# Nanobody substitutions against a Poribacteria VOC domain-containing protein

Target sequence: MEASLWNIGIKVEDLDAEISFFEELGGKLLSRGSRIREDGDHPHALLEFGGTRLFLTPKPVFQDALDHLLMPGLTHAVFEVDDLDEAYQRLTALGTEVLLAPVEISTDFGSRRISFYRSPNGLVFEVMQILESKV

Starting nanobody, numbered sequentially along its chain: QVQLVESGGGLVQAEGSLRLSCLVSGDYFIYNPLGWYRQAPGKQREFVARINWLGRTKYADSVRGRFTISKDNSKKTLYLQMGSLQPEDTAVYYCRLYSYDGYWGQGTQVTVSS

Predicted complex (target, then binder):
Amino acid sequence: MEASLWNIGIKVEDLDAEISFFEELGGKLLSRGSRIREDGDHPHALLEFGGTRLFLTPKPVFQDALDHLLMPGLTHAVFEVDDLDEAYQRLTALGTEVLLAPVEISTDFGSRRISFYRSPNGLVFEVMQILESKV
Amino acid sequence: QVQLVESGGGLVQAEGSLRLSCLVSGDYFIYNPLGWYRQAPGKQREFVARINWLGRTKYADSVRGRFTISKDNSKKTLYLQMGSLQPEDTAVYYCRLYSYDGYWGQGTQVTVSS
Repeated sequence: MEASLWNIGIKVEDLDAEISFFEELGGKLLSRGSRIREDGDHPHALLEFGGTRLFLTPKPVFQDALDHLLMPGLTHAVFEVDDLDEAYQRLTALGTEVLLAPVEISTDFGSRRISFYRSPNGLVFEVMQILESKV
Repeated sequence: QVQLVESGGGLVQAEGSLRLSCLVSGDYFIYNPLGWYRQAPGKQREFVARINWLGRTKYADSVRGRFTISKDNSKKTLYLQMGSLQPEDTAVYYCRLYSYDGYWGQGTQVTVSS
């Protein structure tokens, strides 16, 4: 399975303040949006900094599938693959905990198929396949 | 689109039992985590139980040992077997699919009389 790091995920308390902080350090805001759901507004931002992308949100999509409340800070790693169905079959064959099974989504920075897992040692990671990029 | 339909609620005497069912339409049933929540009058919706595709379960402390969550992949149905029911278990019970969009059922009323 060939995979490359696409971004890291970060839970924030104050999205605007964190965006401003990284922009003062020379980070670049690539995209900003919000998703309206039954429990309210789910805002997010995608930044470029330090040779990678930072995905910032106060409400990580997988929070409720976890046994504990996430603290602000680094929450997960995101790996891009060419074929999410193949990766998913390998991960499930290993008995990997699935937090969110593969689904196609459309965001302000493009469309992709995403999925979330927890490793045996507790690492939360996303495996995703880009369908269309807008950044 | 995913729809979740709960059934099996009703009126039961204290110490009685009920089994709730949640029929899930759509493709997400087998691998996503599934769970039950409840909401008593005047209270916030609270977690009851969750099951993942490996069969691992999690229960709220208030129901541990009395309730059992299970699922049947062939019927795409999630279950909650509730035993030793008490008046404090009176609530509307909701099933939930832990997916990207987050889906909830309409709820089924459970009333436990003393």

All structures and effects on binding described here come from computation, not experiment.

## CDR1 and CDR3 against the target's helices and strands

Q: Is the mutant with binder Tyr31 to Trp predicted to be a weaker or stronger partner for the target?

A: Much weaker, it appears, so the starting design remains the incumbent, or best so far. In CDR1, Tyr31 rests against the target's helical Tyr88 and Thr92. The mutant cannot be placed reliably, perhaps because the larger ring does not fit.

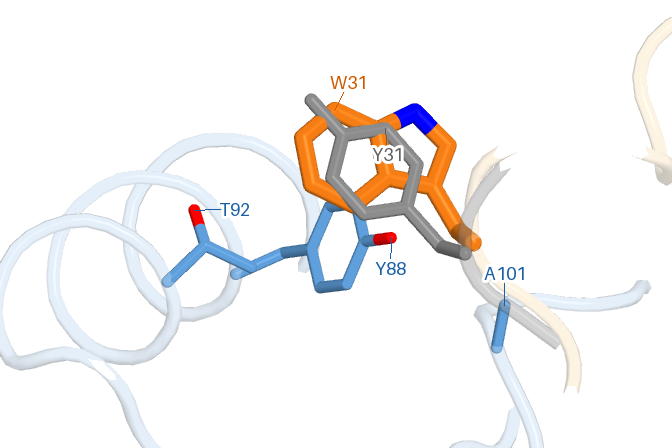
Tyr31 to Trp, overlaid on the earlier pose near target Tyr88 and Thr92, with the old side chain gray, the new one orange and target residues blue. Each close-up shows one of several predicted models, with close polar atoms joined by dashes; the discussion ignores those that don't recur across predictions.

Q: With Arg96 to Val, Tyr100 to Gly and Asp101 to Phe in CDR3, is the binder predicted to bind more or less avidly?

A: Far less avidly, in the model, and its position becomes uncertain. Arg96 can no longer form its salt bridge with target Asp64. Glycine removes the Tyr100 ring that lies against target Arg35, Val61, Leu100, Val103, Ile105 and Ile114, while Asp101 only grazes target Arg37. The first two losses look costly, but their shares cannot be separated.

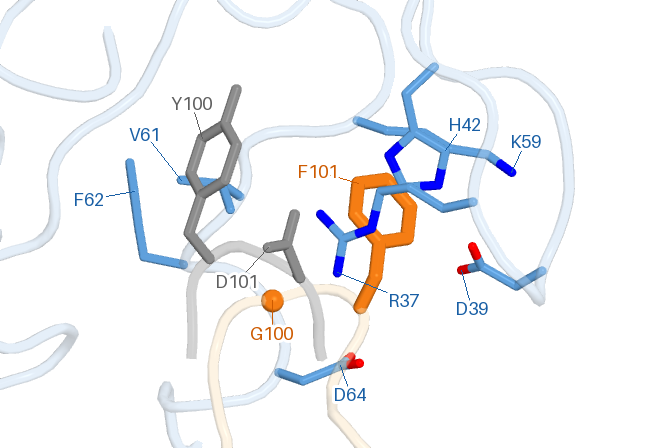
Tyr100 to Gly and Asp101 to Phe, overlaid on the earlier pose near target Arg37, Val61 and Asp64.

Q: Would you expect Tyr28 to Arg, Pro33 to Glu and Tyr98 to Glu to help this binder engage the target?

A: No, they should hinder it severely, and no dependable pose emerges. In the incumbent, Tyr28 brushes target Pro102, Pro33 meets target Leu99, and Tyr98 covers target Asp64 and Ala65. Placing glutamates beside a leucine and an aspartate may be unfavorable, though neither is tested alone.

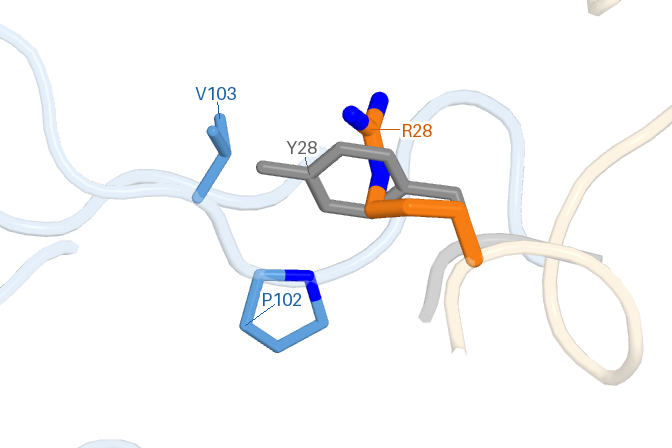
Tyr28 to Arg, overlaid on the earlier pose near target Pro102 and Val103.

## Around the target's Gly95–Ala101 loop

Q: How does the mutant with Trp53 to Asn, in the binder's CDR2, compare with the incumbent in predicted affinity?

A: It outperforms it by a wide margin and becomes the incumbent. Tryptophan lies against target Thr92, Gly95 and Val98 and hydrogen-bonds to the Thr96 backbone. Asparagine keeps that bond, adds one to the Val98 backbone, and nestles against Glu97 and Val98. Its amide can both donate and accept hydrogen bonds, which probably suits this exposed backbone. Binder Leu54 also reaches target Thr96, and binder Tyr100 gains a backbone hydrogen bond with target Arg35.

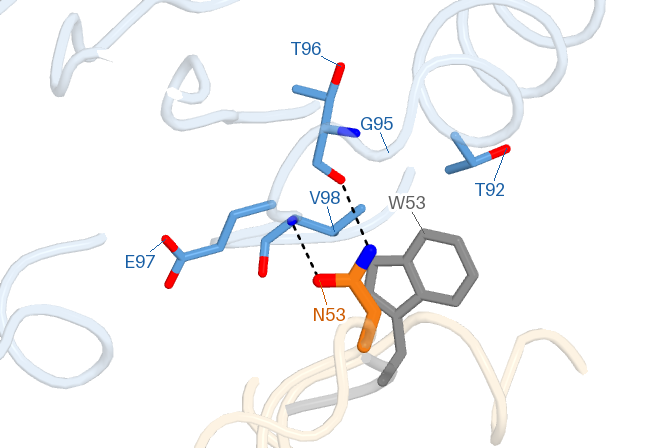
Trp53 to Asn beside target Thr92, Thr96, Glu97 and Val98.

Q: Does predicted binding rise after binder Tyr28 to Leu?

A: No, it stays about flat, and the incumbent stands. Tyr28 now only skims target Ala101 and Arg113, and leucine makes no lasting contact, so there seems little to lose at this edge of CDR1.

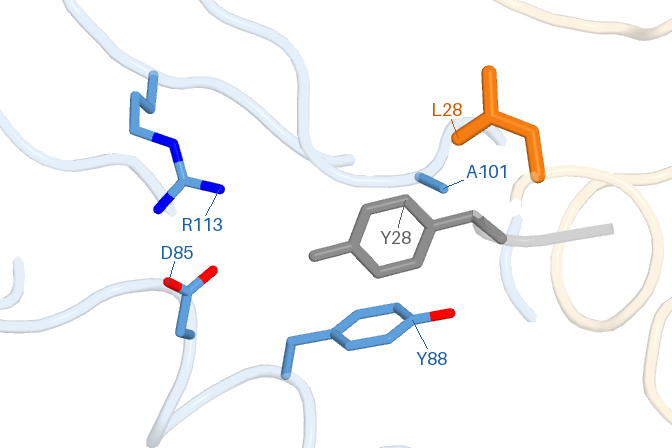
Tyr28 to Leu near target Ala101 and Arg113.

Q: Is binder Leu54 to Phe predicted to improve on the incumbent?

A: No, it is a large step backward. Leu54 in CDR2 fits against target Gly95, Thr96 and Glu97, whereas the mutant has no trustworthy placement. A broad, rigid ring may be the wrong shape here.

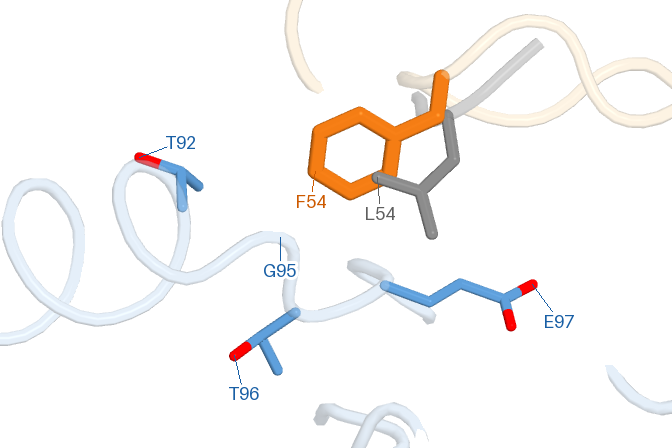
Leu54 to Phe beside target Gly95, Thr96 and Glu97.

Q: Do Asn32 to Met, Asn53 to His and Gly102 to Arg make the binder a weaker or stronger predicted partner?

A: Weaker, it appears. Met32 gives up the hydrogen bond to the target's Ala101 backbone, and His53 keeps only the bond to target Thr96. Arg102 in CDR3 pairs with target Asp39 and Asp64 but sits near the like-charged Arg37. Binder Tyr98, Ser99 and Trp104 gain contacts while Pro33, Leu54 and Arg96 lose some, so no single cause stands out.

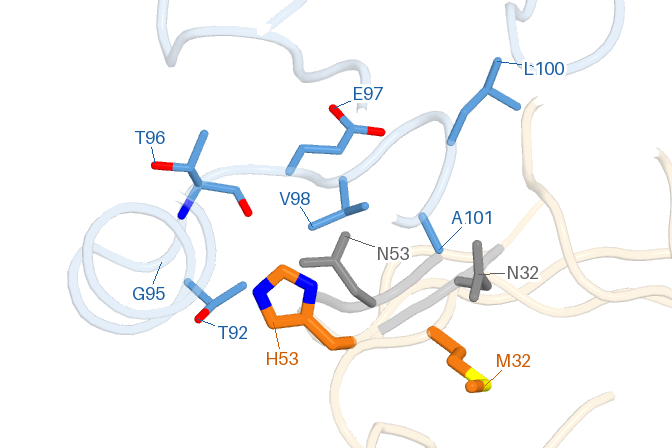
Asn53 to His and Asn32 to Met near target Thr96, Val98 and Ala101.

Q: Is the binder with Asn53 to Ser expected to bind more or less avidly than the incumbent?

A: Far less avidly, by prediction. Serine holds on to target Val98 but loses the Thr96 hydrogen bond and the Glu97 contact, and binder Leu54 slips off Thr96. The side chain is probably too short to span both backbone sites.

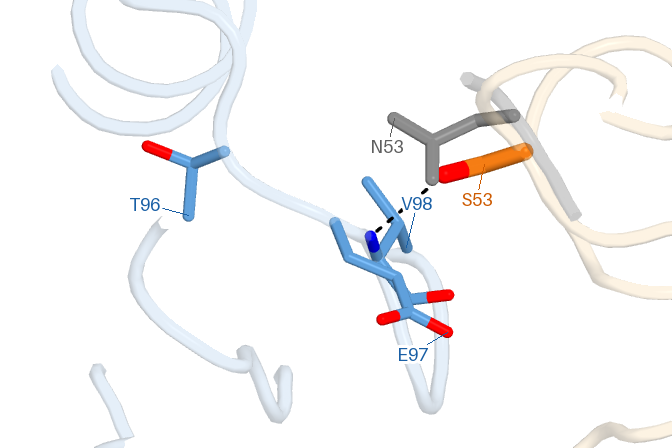
Asn53 to Ser beside target Thr96, Glu97 and Val98.

## The target's Asp64–Asp67 stretch and neighboring loop

Q: Would you expect Arg50 to His, in the binder's CDR2, to help engagement?

A: No, it should hinder it. Arg50 hydrogen-bonds to the backbone of target Asp64 and Leu66, touches Ala65 and forms a salt bridge with Asp67. Histidine, shorter and mostly uncharged, sustains none of this. Binder Tyr100 also loses its backbone bond with target Arg35.

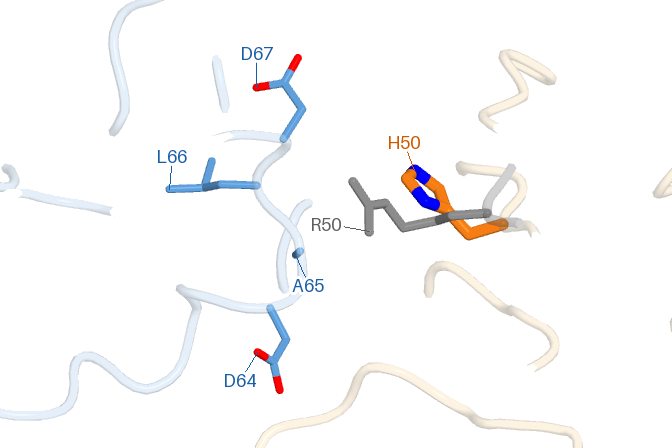
Arg50 to His near target Asp64, Ala65, Leu66 and Asp67.

Q: How does binder Leu54 to Asn compare with the incumbent in predicted affinity?

A: It falls short. Leucine covers target Gly95, Thr96 and Glu97, but asparagine scarcely reaches Gly95, and binder Asn53 loses touch with Glu97. A nonpolar side chain seems to lie better against this surface.

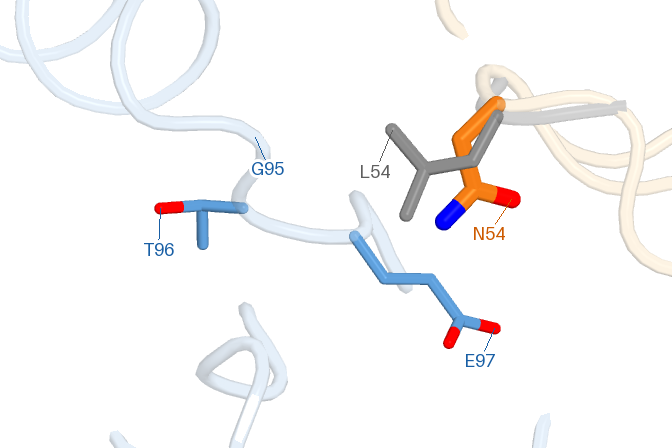
Leu54 to Asn near target Gly95, Thr96 and Glu97.

Q: Does computed binding rise after Tyr31 to Phe, Pro33 to Gln and Leu54 to Pro in the binder?

A: No, it falls steeply, leaving the pose unresolved. The substitutions remove a hydroxyl near target Tyr88, a compact ring against target Val98 and Leu99, and the leucine along target Gly95–Glu97. Moving a proline from one loop to another could also reshape both, so the cause is unclear.

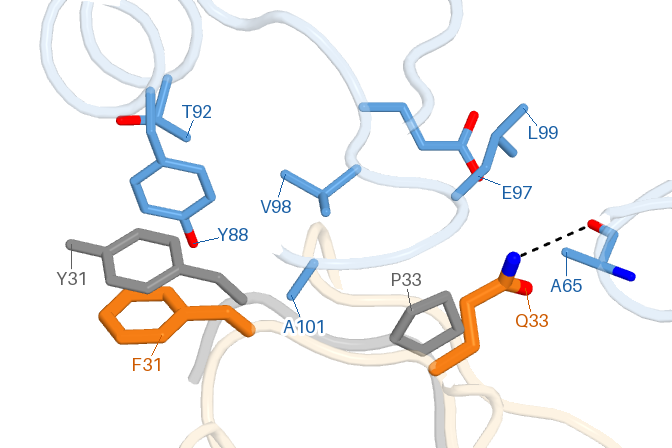
Pro33 to Gln and Tyr31 to Phe near target Tyr88, Val98 and Leu99.

Q: Is the binder with Tyr31 to Asn, Leu54 to Ile and Lys58 to His a predicted improvement?

A: Yes, an improvement, and all three substitutions pass into the new incumbent. Asn31 keeps the contact with target Tyr88 and adds a hydrogen bond to it. Ile54 stays against target Gly95 and Glu97, though not Thr96, and His58 in CDR2 touches target Asp67 as lysine does. Binder Arg50 also gains a bond to the target's Ala65 backbone. The added hydrogen bonds may help, but no single substitution can take the credit.

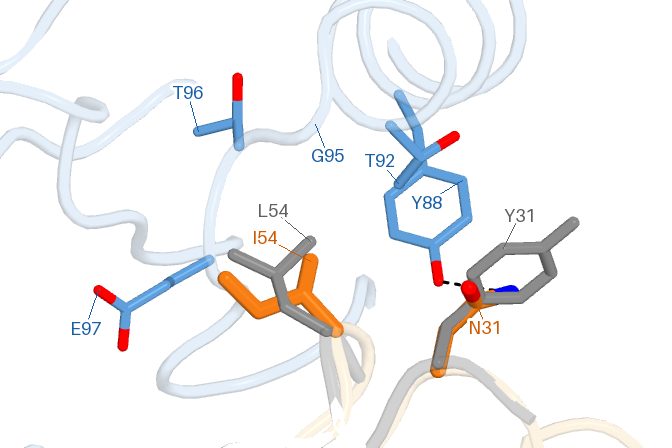
Leu54 to Ile and Tyr31 to Asn near target Tyr88, Gly95 and Glu97.

Q: Is the mutant with binder Asn53 to Gly a weaker or stronger partner in the model?

A: Much weaker, it appears. With no side chain, position 53 loses its hydrogen bonds to the target's Thr96 and Val98 backbone. Binder Arg50 also drops its bond to target Ala65, and a contact gained between binder Asn32 and target Ala101 does not make up the loss.

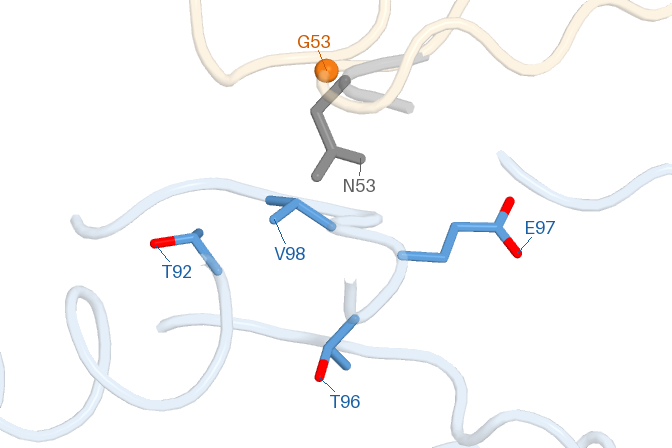
Asn53 to Gly near target Thr96, Glu97 and Val98.

Q: With Asn53 to Phe, Arg56 to Thr and His58 to Lys in CDR2, is the binder predicted to bind more or less avidly?

A: Far less avidly, by prediction, with no convincing pose. Phenylalanine's ring cannot replace the amide's hydrogen bonds. Threonine forfeits the salt bridges from Arg56 to target Asp67 and Glu97, although it removes a positive charge near target Arg118. Lys58 restores the original residue beside Asp67. The individual effects remain unknown.

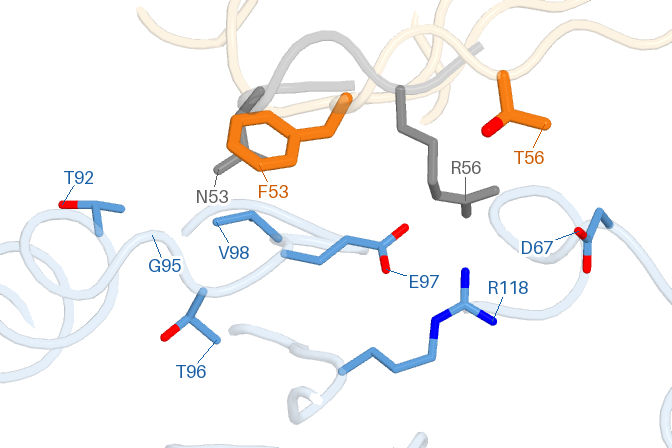
Asn53 to Phe and Arg56 to Thr near target Asp67, Thr96, Glu97, Val98 and Arg118.

## CDR1 and CDR2 across the interface

Q: Would you expect Phe29 to Ser, in CDR1, to help this binder engage the target?

A: Yes, it should help, and this mutant becomes the incumbent. Phenylalanine has no stable contact, whereas serine hydrogen-bonds to target Tyr88. Binder Asn31, Asn32 and Tyr100 also gain contacts with target Val98, Ala101 and Leu100, respectively, which suggests a closer overall fit.

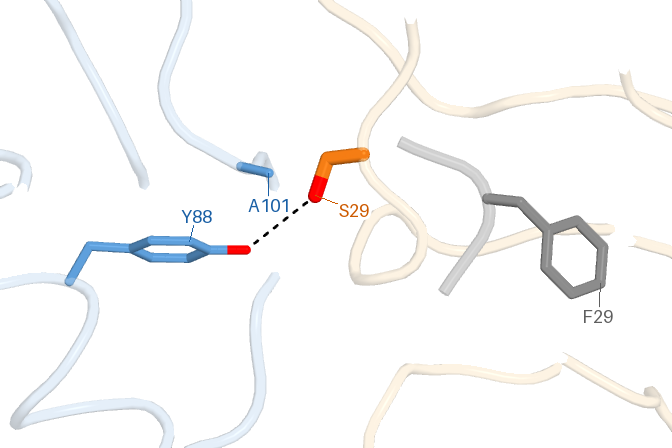
Phe29 to Ser near target Tyr88 and Ala101, with the old binder overlaid on the new pose.

Q: How does binder Arg50 to Gly compare with the incumbent in predicted affinity?

A: It falls short. Glycine loses the hydrogen bonds to the target's Asp64–Leu66 backbone and the salt bridge with Asp67, and binder Arg56 parts from Asp67 too. As with histidine, arginine's reach and charge seem to be what is missing.

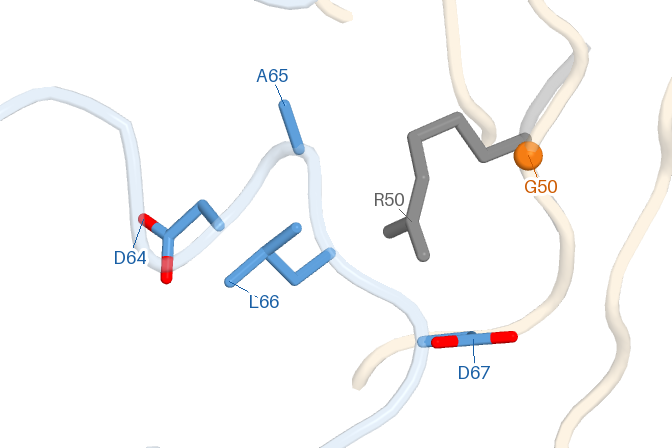
Arg50 to Gly near target Asp64, Ala65, Leu66 and Asp67.

Q: Does predicted binding rise after binder Asn53 to Leu?

A: No, it falls sharply, and the model finds no reliable placement. Leucine is close to asparagine in size, but its side chain cannot hydrogen-bond to the target's Thr96 and Val98 backbone. Size alone is apparently not enough.

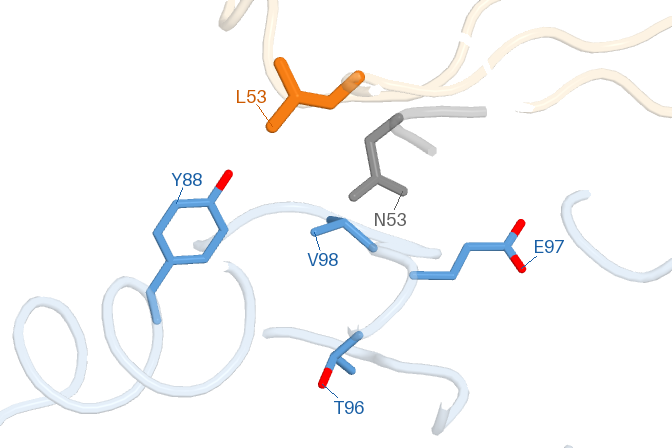
Asn53 to Leu near target Thr96, Glu97 and Val98.

## The whole interface

The best design carries Phe29 to Ser, Tyr31 to Asn, Trp53 to Asn, Leu54 to Ile and Lys58 to His. It is predicted to bind far better than the starting nanobody, with a confidently modelled interface.

Final sequence: QVQLVESGGGLVQAEGSLRLSCLVSGDYSINNPLGWYRQAPGKQREFVARINNIGRTHYADSVRGRFTISKDNSKKTLYLQMGSLQPEDTAVYYCRLYSYDGYWGQGTQVTVSS

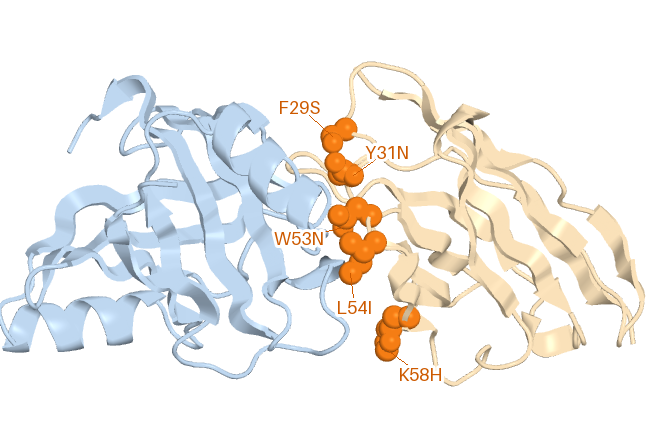
The final complex, with the target pale blue, the binder pale orange and side chains that differ from the start as orange spheres.

Along the target's Gly95–Ala101 loop, the predictions favor asparagine at binder position 53, bridging the Thr96 and Val98 backbone, with leucine or isoleucine at 54. Binder Asn32 and Pro33 hold the loop's other end. Beside target Tyr88, they favor small hydrogen-bonding side chains: Ser29 and, less certainly, Asn31.

The target's acidic Asp64–Asp67 stretch favors arginine at binder position 50. Binder Arg56 and Arg96 supply further salt bridges, Tyr98 covers target Asp64 and Ala65, and Tyr100 occupies a largely hydrophobic patch. These four look worth keeping, although they are only ever replaced in combinations.

The predictions argue against tryptophan at binder position 31, very small, purely nonpolar or bulky side chains at 53, phenylalanine or asparagine at 54, and shorter, uncharged replacements for Arg50.